The starting design was a nanobody modelled against the helices of an HPt domain-containing protein from Rhodobacterales. Every structure and every effect on binding described here came from computation rather than experiment.

Target sequence: MAPVERPAMNTAQIETLCCDLGPNAAEDVVCRAMEELAQRLCIIQRQASAGPQEDMHKGLKALAAIADQIGLCTLSRVAHDVMTCIEYGDRVAEAATLARLTRTGERSLTELWDISAFSL

Starting nanobody: QVQLVESGGGLVQAGGSLRLSCAASGSIDNPFMTGWYRQAPGKQRELVAAIFLGGIIKYADSVKGRFTLSRDNAKNTVYLQMNSLKPEDTAVYYCNVIDPGNYWGQGTQVTVSS

In silico complex, binder last:
């Protein structure tokens, strides 16, 4: 029985963006999104180690919003799961779900790279 | 705070090689993304190569098999070895590090003549 794993990204939104903007402009938007996502993921990692929980919650909310805009559905869902763990005060689930956020974030960046490295 | 300085650019004939270096003045702690972009005159900036936190290295399709990204953590330096250069590779090459600041170098010109 094969495990069911949803894709990190819904490519329909990126494809629509490319149609609307043309491939050069769409590539620039994707590159900027990659840079922004990488920065936010790095900040969240630092906040998880040493920062106030409300700062991490704000960062997660911003990350989820960007992920939603570009179709990174799994990343957005995992970011919300971390926010839920914070809201309930479940520190063990928070740590586990943060680890999933990191893995999902890396997968999402590499999938975005794959789109920007090809003509869409 | 990190400052990035690129070097190794220049003029080279098609088929030739160059090695770009990007030296960081500060500690590169645990970046989520480190890599190279390029921008030709009148064109948009494009991704060339990057290494991600988990050690995955990605290349643009236009440079796969010709370019090699490497990092020397002891020297805080990232290298781009560029082989089999083509006129289409002519651009200003920029080093980029995300940790967590988004740091860019000044750019180094690479010109590949026919």
């Amino acid at each position: 029985m094969a495990p069911v794993e949803r894709p990190a990204m819904n490519t329909a939104q990126i494809e629509t963006l490319c149609c609307d903007l043309g491939p050069n402009a769409a590539e620039d938007v994707v590159c900027r999104a990659m840079e922004e996502l990488a920065q936010r993921l790095c900040i969240i990692q630092r906040q998880a180690s040493a920062g106030p929980q409300e700062d991490m919650h704000k960062g997660l909310k911003a990350l989820a919003a960007i992920a939603d805009q570009i179709g990174l559905c799994t990343l957005s869902r995992v970011a919300h799961d971390v926010m839920t763990c914070i809201e309930y005060g479940d520190r063990v689930a928070e740590a586990a779900t943060l680890a999933r956020l990191t893995r999902t974030g890396e997968r999402s960046l590499t999938e975005l790279w794959d789109i920007s490295a090809f003509s869409l | 705070q990190v400052q990035l300085v690129e070097s190794g650019g220049g003029l080279v004939q098609a088929g030739g090689s160059l090695r770009l270096s990007c030296a960081a003045s500060g500690s590169i702690d645990n970046p989520f993304m480190t890599g190279w972009y390029r921008q030709a005159p009148g064109k948009q900036r494009e991704l060339v190569a990057a290494i991600f936190l988990g050690g995955i290295i990605k290349y643009a399709d236009s440079v796969k098999g010709r370019f090699t990204l490497s990092r020397d953590n002891a020297k805080n330096t990232v290298y781009l070895q560029m082989n089999s250069l083509k006129p289409e590779d002519t651009a200003v090459y920029y080093c980029n590090v995300i940790d967590p600041g988004n740091y860019w170098g000044q750019g180094t010109q690479v010109t590949v003549s026919s």

Residues are numbered sequentially along each chain, not by an antibody scheme, and belong to the nanobody unless marked as the target's.

F32 of CDR1 lay against target A38, L41, C42, E106 and L109. Framework L47 and CDR2 residues A50 and K58 gathered around target W113, with K58 also forming a salt bridge to target D114. CDR3 followed the target helix from E35 to R46, where D99 made another salt bridge.

## Variant 1: positions 32 and 102

F32->L with N102->A sent computed binding sharply down. F32 had covered a largely nonpolar patch, and N102 had rested on target Q39. Both side chains shrank, which may have cost packing, but the variant had no reliable pose and neither change could be singled out.

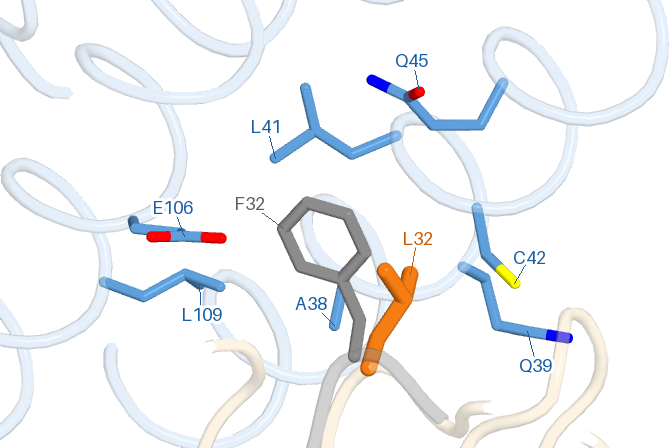
F32->L, overlaid on the earlier pose near target A38, L41, C42 and L109, with the old side chain gray, the new one orange and target residues blue. Only one of the repeated predictions is pictured each time, with dashes for its possible hydrogen bonds; a bond that most other predictions lack is treated as absent in the text.

## Variant 2: position 102

N102->R alone made the nanobody much less likely to bind, by the model. A long, charged side chain may have fitted poorly where asparagine met target Q39, though the placement was too uncertain to tell.

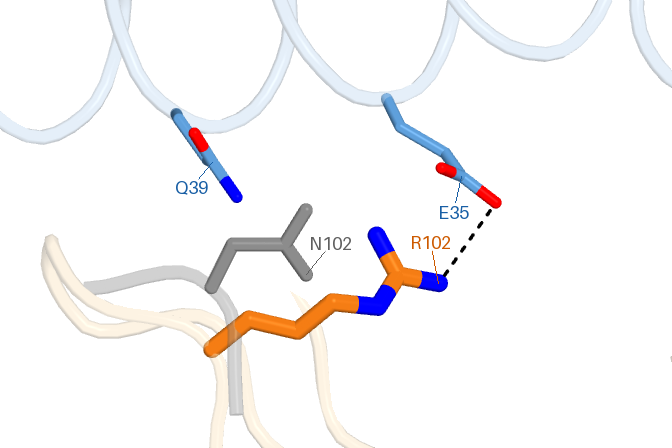
N102->R beside target E35 and Q39.

## Variant 3: positions 50 and 53

A50->P and L53->F left computed binding about level, so the start remained the running best. Proline touched target W113 as alanine had. F53 packed against target T102, which leucine had only grazed, but F32 lost target E106 and L109, and L47 lost target M34. Gains and losses may have cancelled.

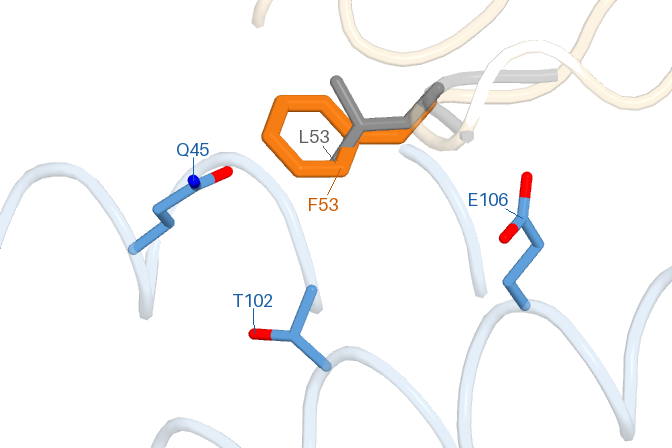
L53->F near target Q45, T102 and E106.

## Variant 4: position 59

Y59->F was computed to be strongly unfavorable, and no dependable pose emerged. Y59 had hydrogen-bonded to target W113 through its backbone, which phenylalanine shares, so the contacts did not explain why removing a hydroxyl cost so much.

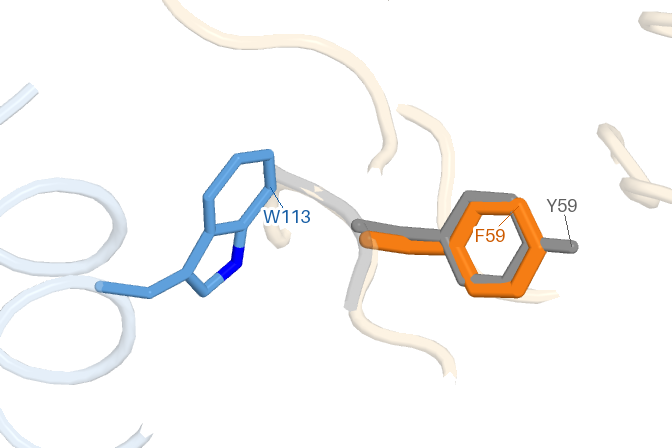
Y59->F next to target W113.

## Variant 5: positions 54, 59 and 98

With G54->R, Y59->K and I98->D, computed binding fell steeply. G54 had only brushed target E106, whereas I98 had packed along target E35, A38 and Q39. An aspartate there could have been repelled by that glutamate, but with three new charges and no trustworthy pose, the cause stayed open.

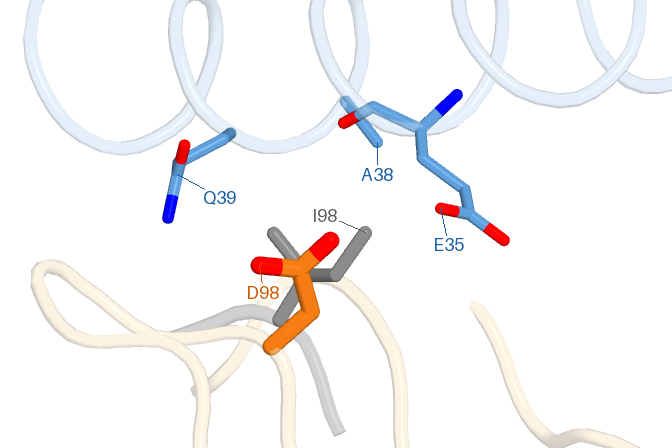
I98->D among target E35, A38 and Q39.

## Variant 6: positions 30, 32 and 59

The model rated a variant with N30->L, F32->L and Y59->D far less likely to bind, and could not place it reliably. N30 had made little contact with target C42. The other two changes removed aromatic rings at positions altered in earlier setbacks, making them the likelier suspects.

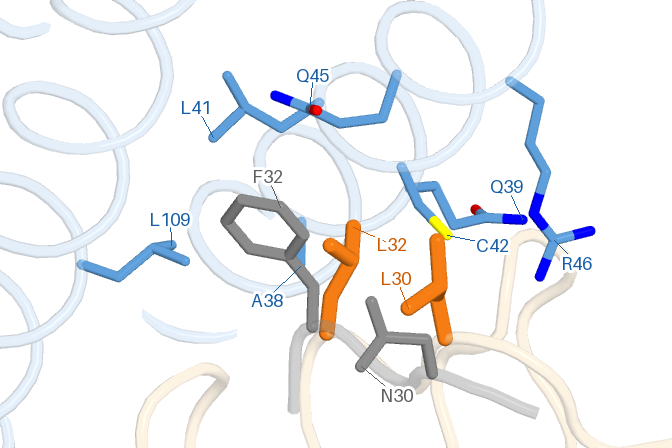
F32->L and N30->L, overlaid on the earlier pose near target L41, C42, Q45 and R46.

## Variant 7: positions 58, 98 and 99

K58->R, I98->K and D99->E together proved highly unfavorable in the calculation. Positions 58 and 99 kept the charges that had paired with target D114 and R46, but grew longer, while 98 gained a charge at a packing site. Without a credible pose, these effects could not be separated.

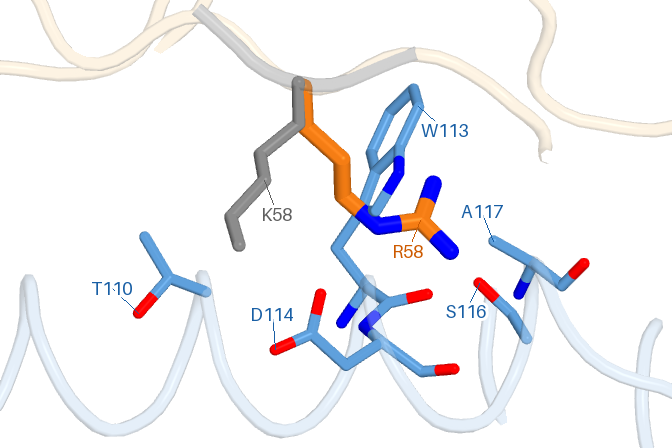
K58->R, overlaid on the earlier pose near target T110, W113 and D114.

## Variant 8: position 98

On its own, I98->W drove computed binding far down. The pose was again uncertain, but tryptophan was plausibly too bulky for isoleucine's place against target E35, A38 and Q39. Hydrophobicity alone did not seem enough here.

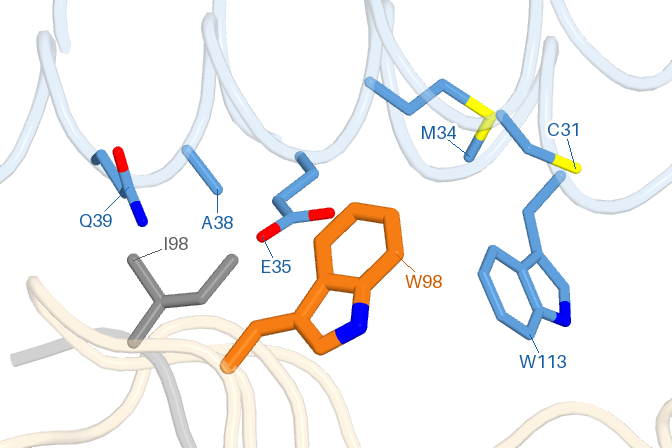
I98->W near target M34, E35, A38 and Q39.

## Variant 9: positions 32 and 56

F32->W and I56->V raised computed binding greatly, and this variant became the running best. W32 kept all of phenylalanine's partners, reached target T102 and G105, and hydrogen-bonded to target Q45. Tryptophan offers both a broader ring and an NH donor, which suits a nonpolar patch with a polar rim. V56 touched target T110 as isoleucine had, while L47 lost target M34. The contacts pointed to W32, although it was not tested alone.

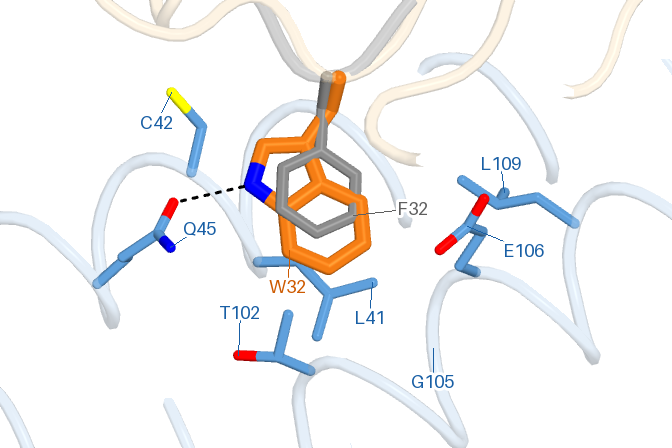
F32->W among target L41, C42, Q45, T102, G105 and L109.

## Variant 10: position 54

G54->Y made binding more likely, by the model, and was carried forward. In the running best, glycine had offered only a backbone hydrogen bond to target E106. Tyrosine kept it and lay against target T102, R103 and E106, apparently covering unused surface. The L53 backbone also bonded to target E106, while F52 reached target M34 and Q44 reached target N24.

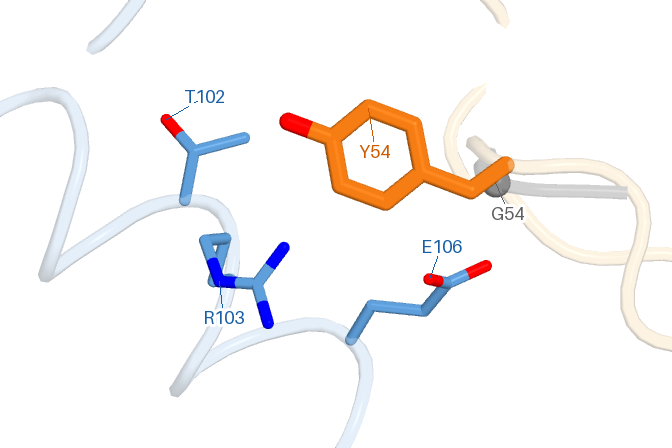
G54->Y against target T102, R103 and E106.

## Variant 11: position 102

Tried on the new running best, N102->R lowered computed binding by a wide margin. Asparagine had by then been hydrogen-bonding to target E35. Arginine formed salt bridges with target E35 and E36 and a hydrogen bond to target Q39, but framework R45 lost its own bridge to target E35, and P100 left target I43. Attractive new contacts may thus have come at the expense of existing ones.

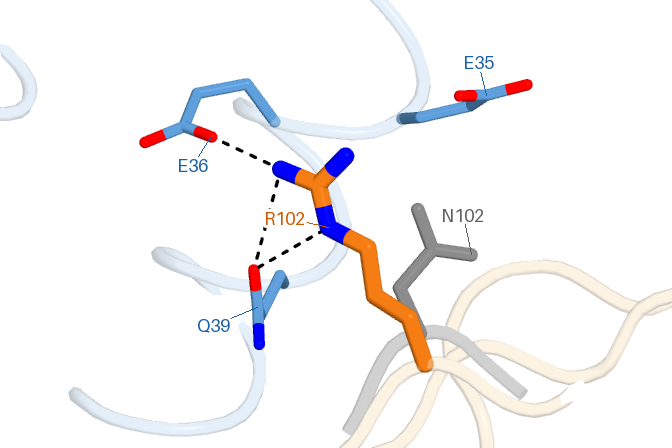
N102->R with target E35, E36 and Q39.

## Variant 12: positions 53 and 59

Computed binding went down with L53->F and Y59->R. F53 retained the backbone bond to target E106 and added packing on target Q45 and T102. R59, however, hardly reached target W113, and the backbone bond there was gone. Since L53->F had earlier been part of a neutral pair, position 59 seemed the likelier cause.

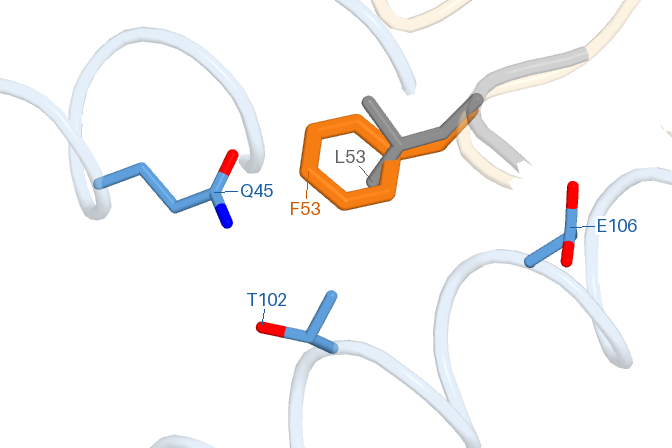
L53->F beside target Q45, T102 and E106.

## Variant 13: positions 54, 58 and 59

Combining Y54->G, K58->R and Y59->F was computed to be unfavorable. Glycine gave up the packing on target T102 and R103, and the backbones of 53 and 54 both lost their bonds to target E106. R58 still paired with target D114 but left target T110, F59 lost the bond to target W113, and N102 lost its bond to target E35. The decline was consistent with the earlier single changes at 54 and 59.

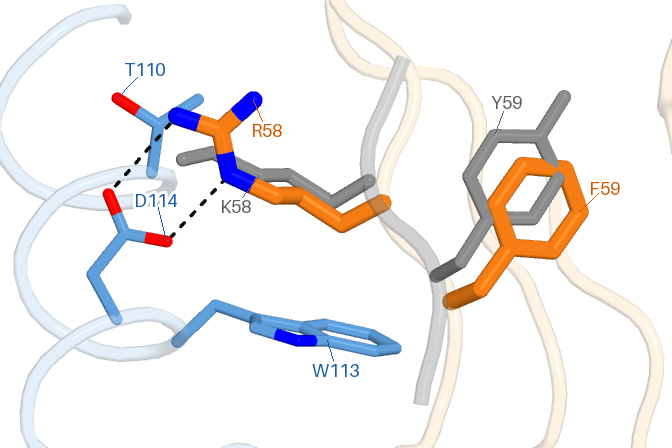
K58->R and Y59->F near target T110, W113 and D114.

## Variant 14: positions 50, 54 and 100

A50->L, Y54->L and P100->V brought computed binding up, and all three entered the running best. Each kept its predecessor's partners: target W113 for L50, target T102, R103 and E106 for L54, and target Q39, C42, I43 and R46 for V100.

The differences lay elsewhere. M33 reached target A38 and L109, the V56 backbone bonded to target E106, and framework E46 no longer sat close to the like-charged target E27. W32 lost target E106 and F52 lost target W113. A subtle reseating may explain the gain, which could not be assigned to one change.

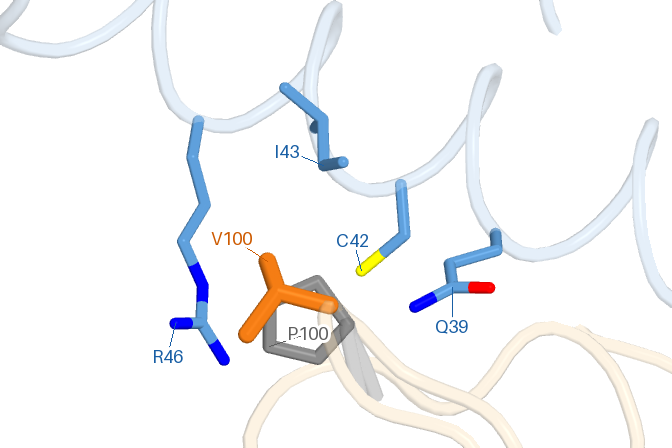
P100->V against target Q39, C42, I43 and R46.

## Variant 15: positions 32, 99 and 100

After W32->V, D99->I and V100->D, the nanobody was far less likely to bind in the model. V32 held target A38, L41 and C42 but lost target T102, G105 and Q45. The salt bridge to target R46 moved from position 99 to 100, yet D100 gave up target C42 and I43 and the backbone bond to target Q39. Keeping the charge pair apparently could not make up for the lost packing.

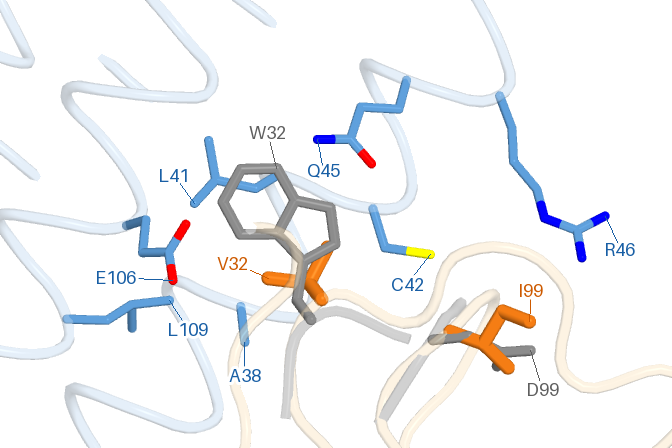
W32->V and D99->I near target A38, L41, C42, Q45 and R46.

## Variant 16: positions 50, 54 and 100

L50->M, L54->F and V100->Q made little difference to computed binding, and the running best stood. M50 and F54 kept the same partners, while Q100 lost only target C42. Elsewhere, gains such as a hydrogen bond from N30 to target Q45 may have offset losses such as V56's contacts with target E106.

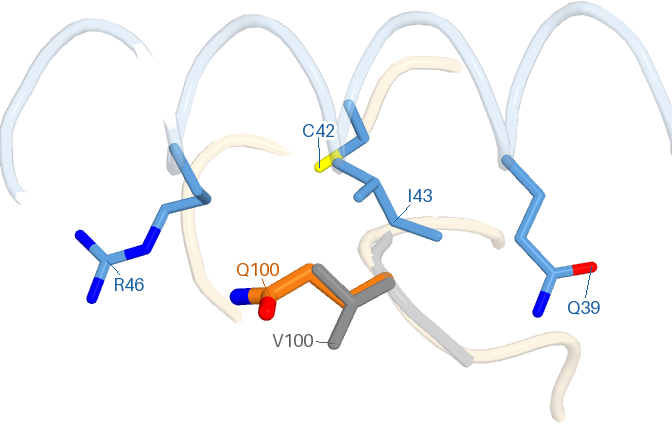
V100->Q beside target Q39, C42, I43 and R46.

## The final design

Variant 14 was the best overall, with a confidently modelled interface and computed binding far above the start. It carried F32->W, A50->L, G54->L, I56->V and P100->V.

Final nanobody: QVQLVESGGGLVQAGGSLRLSCAASGSIDNPWMTGWYRQAPGKQRELVALIFLLGVIKYADSVKGRFTLSRDNAKNTVYLQMNSLKPEDTAVYYCNVIDVGNYWGQGTQVTVSS

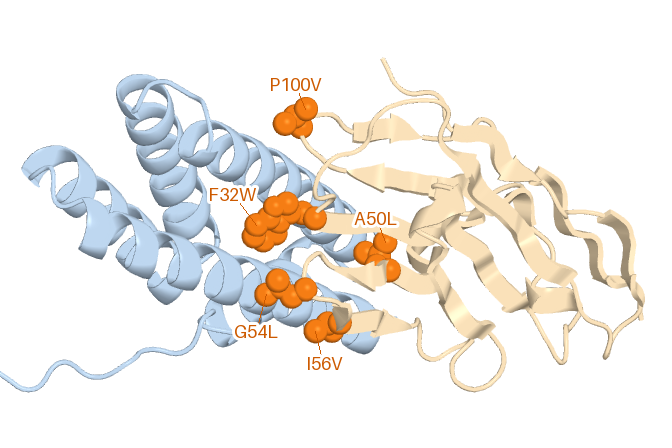
The final complex, with the target pale blue, the nanobody pale orange and side chains that differ from the start as orange spheres.

The predictions favored a large aromatic at 32, with tryptophan spanning both target helices and bonding to target Q45. At 54 they favored leucine or an aromatic over glycine, covering target T102 and R103 while the CDR2 backbone bonded to target E106. Positions 50 and 100 accepted several uncharged side chains, facing target W113 and I43 respectively. The leading designs all kept K58 and D99, paired with target D114 and R46.

The predictions also favored retaining Y59, I98 and N102. The changes to avoid were the removal of tyrosine at 59, bulk at 98 and arginine at 102. Smaller residues at 32 and charges at 98 also fared badly in the model, though they were only tried alongside other changes.